# Nanobody substitutions against a DUF3293 protein

The target is a DUF3293 domain-containing protein from Nitrosomonadales. Its site is largely helical, with adjoining loops, and combines a hydrophobic patch with lysines and glutamates.

Target sequence: MITSPLLESYESADYHVDASPSFILKIGIHSPELESIYKTSHKHTAAFITAFNPCSQELSNQENKDRNHKLENLIESLHVDYIHGEGKCGHEDWDGEESFLIFGISEKKASEIGKEFKQNAIVWCDKDAIPQLLLLK

Starting nanobody: EVQLVESGGGLVQPGGSLRLSCTASGMIGGYNILGWYRQAPGNQRELAATISTTGKTEYADSVKGRFTISRDKNTVYLQMNSLKPEDTAVYYCHLDNFAVLEVDEEYWGQGTQVTVSS

The predicted pose of the binder on its target:
């Protein structure tokens, strides 16, 4: 179950993308940087996914790294383009959650990957390049 | 072309057991989710159990502890124990395939009748 404070944390977070140059995705705010990548890559969708729980539930650092290694291996087995990223709460000295921005994947498939790694939510970006929070009960 | 070939099913008494199997062939992604859904007369098709290539399983609450899903590569098995009349349904093999990521790739078997009746 996703509580209201947890939802607020997801909606307020900064979703850093380690592109060159780097940029930040924000829920509900158009990303010109993402739109530019869509045009040059000829992709129309992106999903920002972690195996960490962003901003809400702590696992050990080793457990989180192990989970993200498994997620990255899965992503690589799919032969899709992706960029490393990091989700950060917009407050305090919170350590970020290593993440991946995955291109050219359907909303349903992105959701299934998130569910595989027991995520409460992912960030979904359709062709309008406006990030949305997608809840994965 | 992806194909799902099902076997199993039949008529059993309450408390009995059945084992369903389904083999997926064709262009199957290295990551995929195989499983079983069921549909009783007059009802919507509902999840019974799924298993991904990583071994992650999901079960409907109504079958937990009685059904066990397993897989060997692209063949999925559903061991159904302690069957109840409420388990009477057509059971459909289902594949959520990840070979072409930009589109949804779901496939369904033709269905296998399971009837639990005294």
């Amino acid at each position: 179950m996703i509580t209201s404070p947890l939802l607020e944390s997801y909606e307020s977070a900064d979703y850093h993308v380690d592109a060159s140059p780097s940029f930040i995705l924000k829920i509900g705010i158009h990303s010109p940087e993402l739109e530019s990548i869509y045009k040059t890559s000829h992709k129309h969708t992106a999903a920002f996914i972690t195996a960490f729980n962003p901003c809400s539930q702590e696992l050990s650092n080793q457990e989180n790294k192990d989970r993200n290694h498994k997620l990255e291996n899965l992503i690589e087995s799919l032969h899709v383009d992706y960029i490393h990223g990091e989700g950060k709460c917009g407050h305090e000295d919170w350590d970020g959650e290593e993440s991946f921005l995955i291109f050219g994947i359907s909303e349903k498939k992105a959701s299934e990957i998130g569910k595989e790694f027991k995520q409460n939510a992912i960030v979904w970006c359709d062709k309008d390049a406006i990030p949305q929070l997608l809840l994965l009960k | 072309e992806v194909q799902l070939v099902e076997s199993g099913g039949g008529l059993v008494q309450p408390g009995g057991s059945l084992r369903l199997s389904c083999t997926a062939s064709g262009m199957i992604g290295g990551y995929n989710i195989l499983g079983w859904y069921r549909q009783a007369p007059g009802n919507q098709r509902e999840l019974a159990a799924t298993i991904s290539t990583t071994g992650k399983t999901e079960y409907a609450d109504s079958v937990k502890g009685r059904f066990t899903i397993s897989r060997d590569k692209n063949t999925v098995y559903l061991q159904m124990n302690s069957l109840k009349p409420e388990d009477t349904a057509v059971y459909y093999c289902h594949l959520d395939n990840f070979a072409v990521l930009e589109v949804d790739e779901e496939y369904w078997g033709q269905g296998t009748q399971v009837t639990v009746s005294s």

All structures and binding effects here are computed predictions, not measurements. Residues are numbered sequentially along each chain, not by an antibody scheme. Each candidate is compared with the parent, the best design so far, and only substitutions that improve on it are kept.

## N97W and V103E

Q: What do tryptophan and glutamate do in CDR3?

A: The candidate ranks far lower. The parent's Asn97 and Val103 both make backbone hydrogen bonds to target Lys109. Added bulk or charge may distort this loop, but the candidate cannot be placed reliably, so its contacts are unknown.

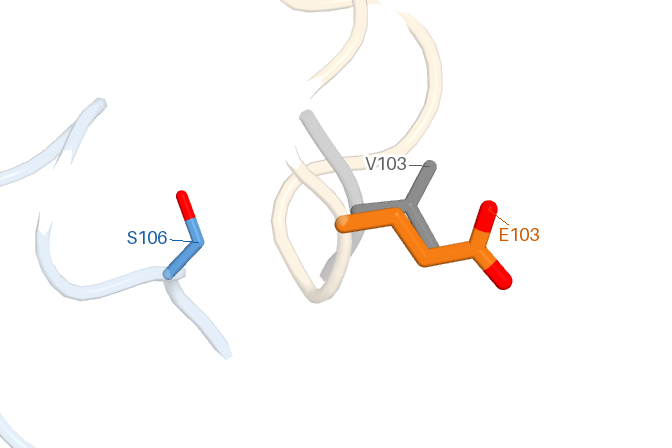
V103E near target Ser106, with the old side chain gray, the new one orange and target residues blue. Throughout, dashed lines are the polar contacts of just the one model drawn; only those that persist from model to model count as bonds in the text.

## L101Y

Q: How does tyrosine fare at CDR3 position 101?

A: It is predicted to bind far worse. Binder Leu101 nestles against target Leu78, Val80 and Ile105 and pairs its backbone with Ser106. A longer, polar-tipped ring probably fits this hydrophobic patch poorly.

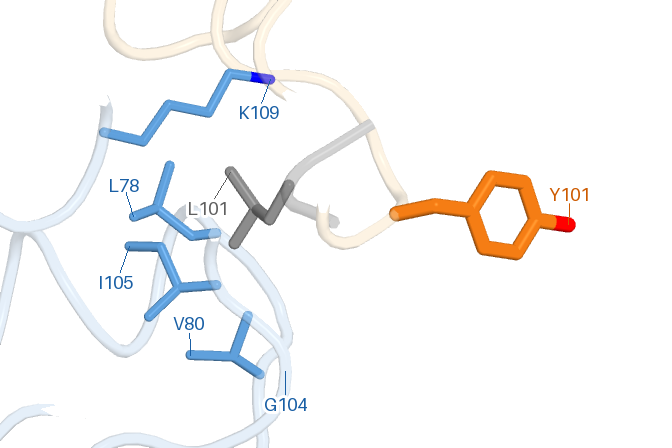
L101Y overlaid on the parent's pose, near target Leu78, Val80 and Ile105.

## N97Q and E102Y

Q: What if CDR3 takes glutamine and tyrosine?

A: The pair ranks far lower. Replacing binder Glu102 removes the charge that pairs with target Lys43, while the longer Gln97 might disturb the backbone bond to target Lys109. Either could be responsible.

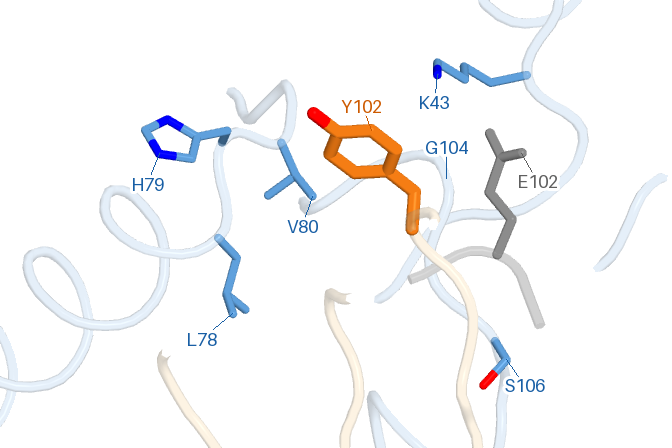
E102Y overlaid on the parent's pose, near target Lys43 and Gly104.

## N97Q, F98L and E105S

Q: How do these CDR3 substitutions fare together?

A: Predicted binding is far worse. Binder Phe98 lies against target Leu78, Lys109, Glu112 and Ile113, a space leucine may underfill. Serine also cannot keep binder Glu105's salt bridge to target Lys109. No single substitution is isolated.

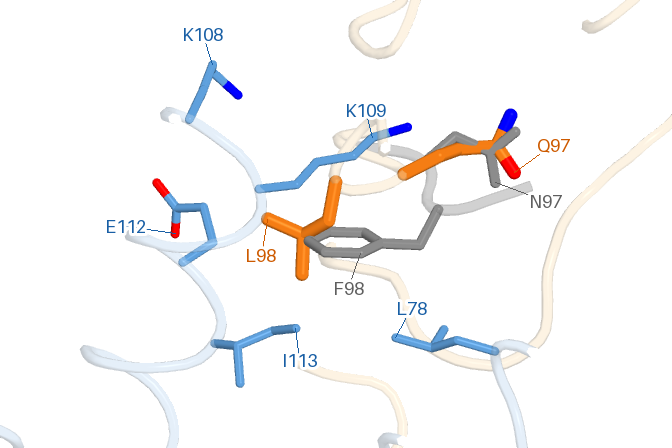
F98L and N97Q overlaid on the parent's pose, near target Leu78, Lys109 and Ile113.

## Y31L and L101I

Q: What about leucine in CDR1 with isoleucine in CDR3?

A: This candidate ranks far lower. Binder Tyr31 touches target Leu74 and hydrogen-bonds to Glu116, a bond leucine's side chain cannot make. Isoleucine keeps position 101 hydrophobic, but branches nearer the backbone and may fit differently.

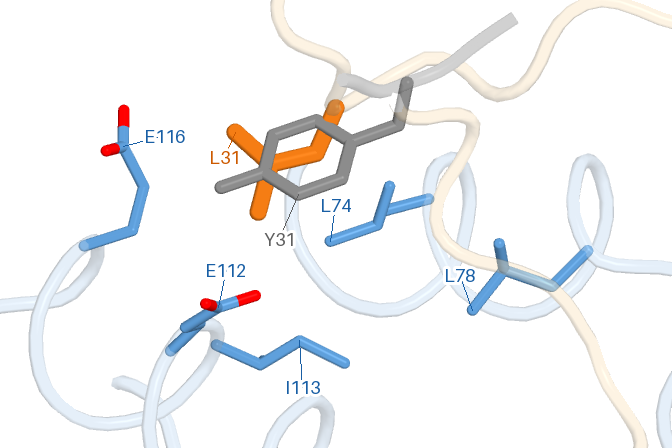
Y31L near target Leu74 and Glu116.

## F98Y

Q: What does a hydroxyl on the CDR3 phenylalanine do?

A: The design is predicted to bind far worse. The parent's ring sits beside target Leu78 and Ile113, where a hydroxyl may lack room or a hydrogen-bonding partner.

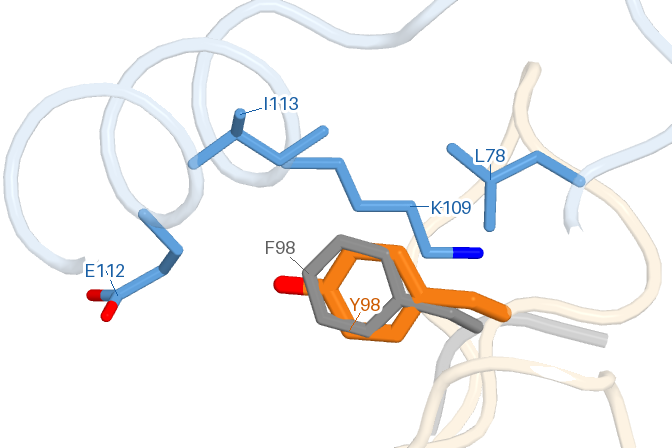
F98Y near target Leu78, Lys109, Glu112 and Ile113.

## D96Y

Q: How does tyrosine compare with aspartate at CDR3 position 96?

A: It ranks far lower. Binder Asp96 forms a salt bridge with target Lys108 while lying near the like-charged Glu112. Losing the bridge, or adding bulk, apparently outweighs any relief from repulsion.

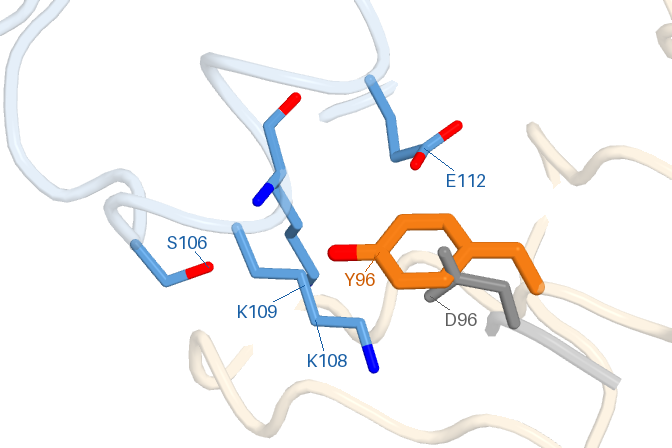
D96Y near target Lys108 and Glu112.

## T54Y

Q: How does tyrosine compare with threonine at CDR2 position 54?

A: It ranks higher, and T54Y is carried forward. Threonine touches and hydrogen-bonds to target Glu116. Tyrosine still touches that residue but also reaches target Leu74 and Phe117, hydrogen-bonding instead to the Leu74 backbone. Binder Lys56 gains contact with target Lys115. Covering more hydrophobic surface plausibly explains the gain.

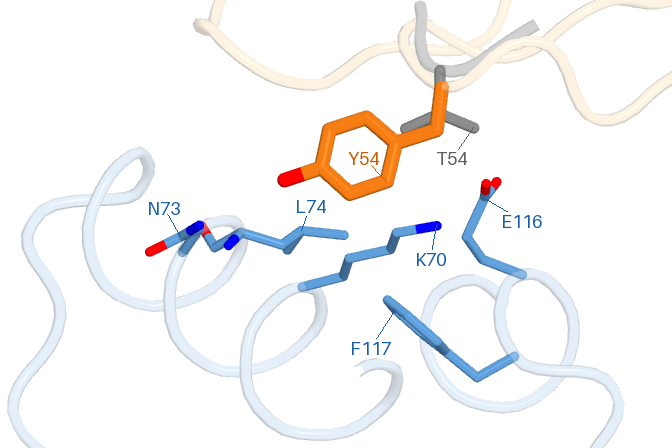
T54Y near target Leu74, Glu116 and Phe117.

## F98Y with Tyr54 present

Q: What does this CDR3 substitution do in the new parent?

A: Again it ranks lower, and no dependable binding position emerges. The hydroxyl presumably still suits target Leu78 and Ile113 less than the bare ring does.

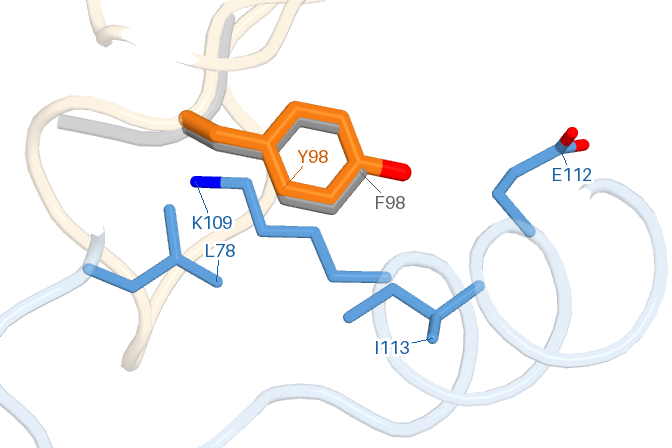
F98Y beside target Leu78 and Ile113.

## F98L and V103M

Q: What if CDR3 takes leucine and methionine?

A: The result ranks far lower. Leucine gives up Phe98's broad ring, and methionine might shift the binder backbone that bonds to target Lys109. Both F98L candidates fare poorly, though neither tests it alone.

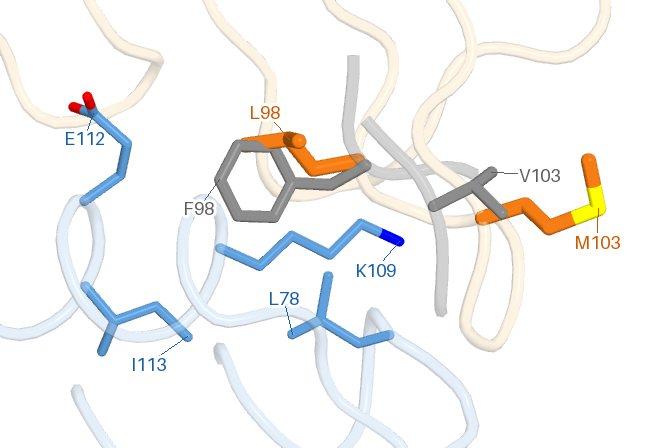
F98L and V103M near target Leu78, Lys109 and Ile113.

## K56H and D96E

Q: What about histidine in CDR2 with glutamate in CDR3?

A: The candidate is predicted to bind better and becomes the parent. Binder Lys56 touches target Lys115 and Glu116, whereas histidine here touches only Glu116. Binder Glu96 rests against target Lys108 and Glu112 in place of aspartate's salt bridge, with the like charge still nearby. Its extra reach may help, but these contacts do not clearly explain the gain.

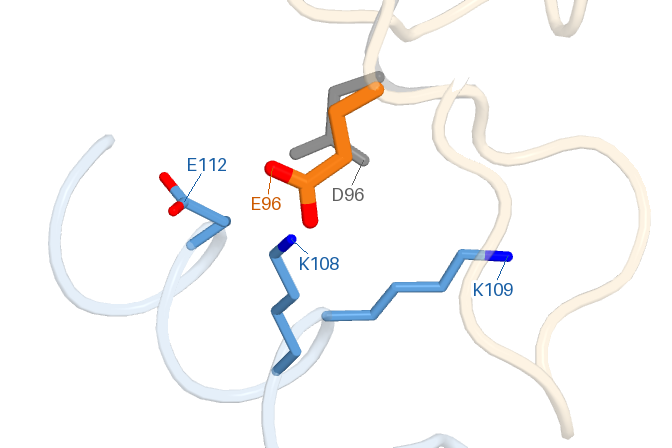
D96E near target Lys108, Lys109 and Glu112.

## H56F

Q: How does phenylalanine fare at CDR2 position 56?

A: Predicted binding is far worse. Binder His56 lies against target Glu116, in a highly charged stretch. Lysine and histidine are both accommodated, suggesting that this position needs some polarity.

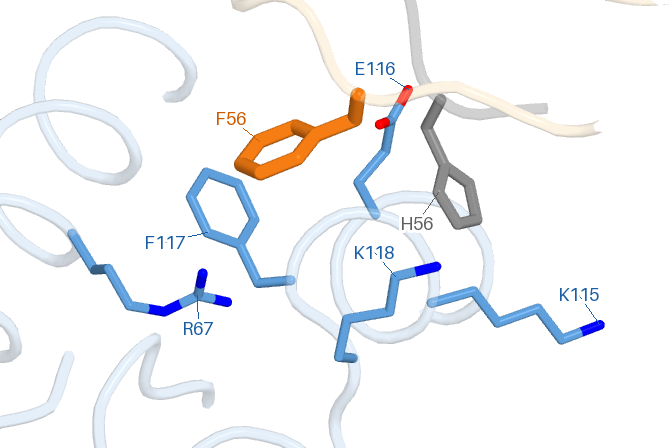
H56F near target Lys115, Glu116 and Lys118.

## Y31D, E58P and D104A

Q: What follows from one substitution in each CDR?

A: The design ranks far lower. Asp31 replaces the binder's ring with a negative charge near target Glu116, and alanine removes the group that hydrogen-bonds to target Ser106. Binder Glu58 only grazes target Lys115, but proline could strain the backbone. Any of these may contribute.

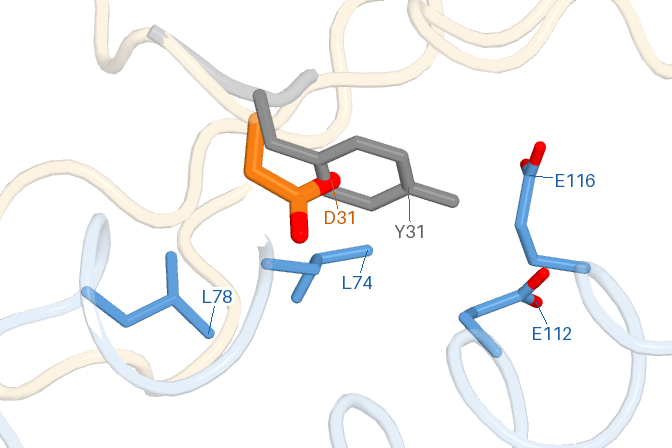
Y31D overlaid on the parent's pose, near target Leu74 and Glu116.

## S52G, E58K and L101Y

Q: What if glycine and lysine in CDR2 accompany tyrosine in CDR3?

A: Together they rank far lower. L101Y, already costly alone, may be explanation enough. Glycine also removes binder Ser52's hydroxyl, a partner for target Glu116, and the new lysine could repel target Lys115.

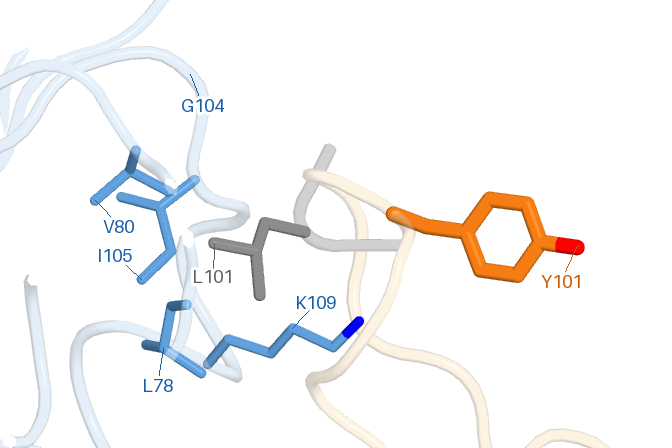
L101Y overlaid on the parent's pose, beside target Leu78, Val80 and Ile105.

## S52N and E58H

Q: What do asparagine and histidine do in CDR2?

A: This candidate is predicted to bind far worse. Asparagine may not reproduce serine's hydrogen bond to target Glu116, and histidine removes a negative charge near target Lys115. Without a trustworthy model of the complex, both explanations are tentative.

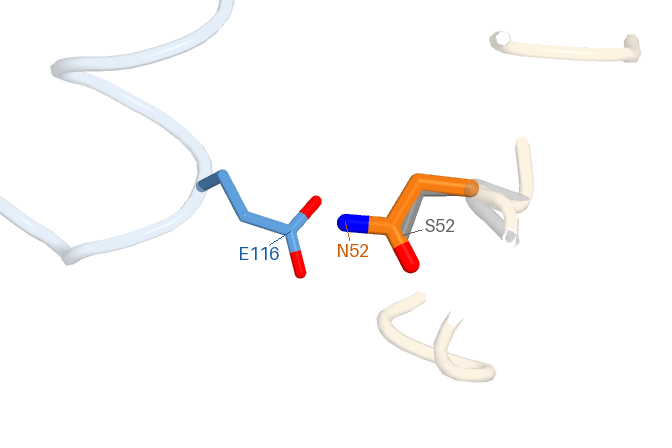
S52N overlaid on the parent's pose, near target Glu116.

## Y54W, H56N and D104T

Q: How do tryptophan and asparagine in CDR2 combine with threonine in CDR3?

A: They rank far lower. Tryptophan may be too wide where binder Tyr54 meets target Leu74 and Glu116, and asparagine offers Glu116 less surface than histidine. Threonine drops a negative charge beside target Lys108 and may miss the bond to Ser106. These effects cannot be separated.

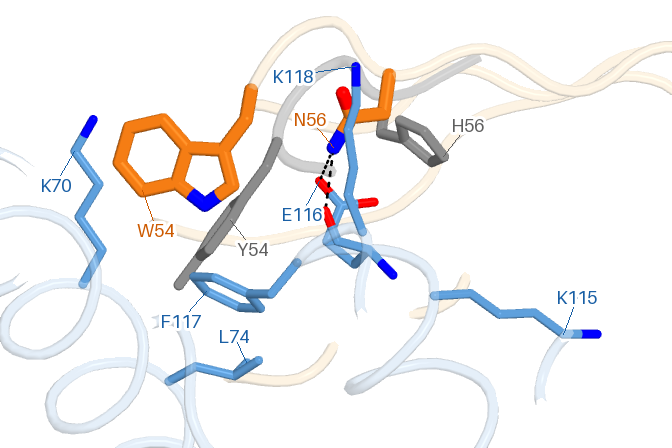
Y54W and H56N near target Leu74, Glu116 and Lys118.

## I33L, S52G and V100Y

Q: What about leucine in CDR1, glycine in CDR2 and tyrosine in CDR3?

A: Binding is predicted to be far worse. The parent's Ile33 touches target Glu112, Ser52 bonds to target Glu116, and Val100 makes a backbone bond to target Lys109. Altered branching, a lost hydroxyl and added bulk could each disturb the fit.

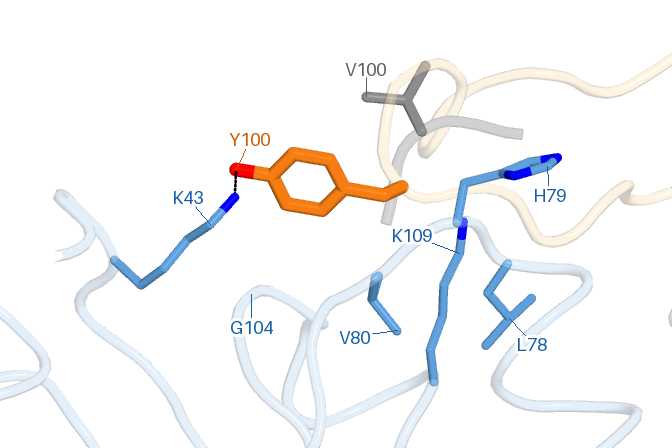
V100Y near target Leu78, Val80 and Lys109.

## S52Y, A99L and V100S

Q: What about tyrosine in CDR2 with leucine and serine in CDR3?

A: The candidate ranks far higher, and all three are kept. Binder Tyr52 trades serine's hydrogen bond for contact along target Glu112, Lys115 and Glu116, whose side-chain carbons can support a ring. Nearby, binder Thr53 and Tyr54 gain backbone bonds to target Glu116, and Tyr54 reaches target Lys70.

Binder Ala99 only brushes target Lys109, and Leu99 has no consistent contact. Ser100 keeps valine's backbone bond to that lysine, while binder Glu105 loses its salt bridge to it. Binder Glu96 also loses its packing against target Lys108. The contacts point toward CDR2, but S52Y is not tested alone.

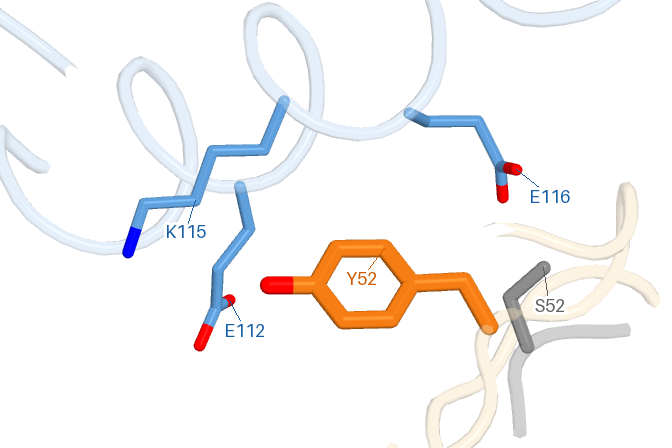
S52Y near target Glu112, Lys115 and Glu116.

## The final design

The best design carries S52Y, T54Y, K56H, D96E, A99L and V100S. It ranks far higher than the start, with a confidently predicted interface.

Final nanobody: EVQLVESGGGLVQPGGSLRLSCTASGMIGGYNILGWYRQAPGNQRELAATIYTYGHTEYADSVKGRFTISRDKNTVYLQMNSLKPEDTAVYYCHLENFLSLEVDEEYWGQGTQVTVSS

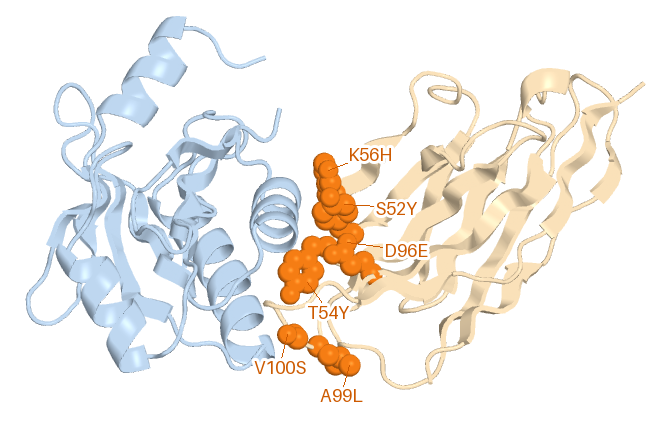
The final complex, with the target pale blue, the binder pale orange and substituted side chains as orange spheres.

## What this target wants

In CDR3, the predictions favor hydrophobic Phe98 and Leu101 against the patch around target Leu78, and a loop shape that offers backbone bonds to target Lys109 from positions 97, 100 and 103. Acidic binder residues at 96, 104 and 106 surround target Lys108, with Glu96 and Glu106 forming salt bridges in the final model.

Around target Glu116, the favored design has tyrosines at 31, 52 and 54, supported by CDR2 backbone bonds. Its polar His56 hydrogen-bonds to target Lys118, and its Glu58 pairs with target Lys115.

The clearest things to avoid are tyrosine at binder positions 96, 98 or 101 and phenylalanine at 56, each predicted to bind worse on its own. Other unfavorable substitutions appear only in combinations, so their individual costs remain uncertain.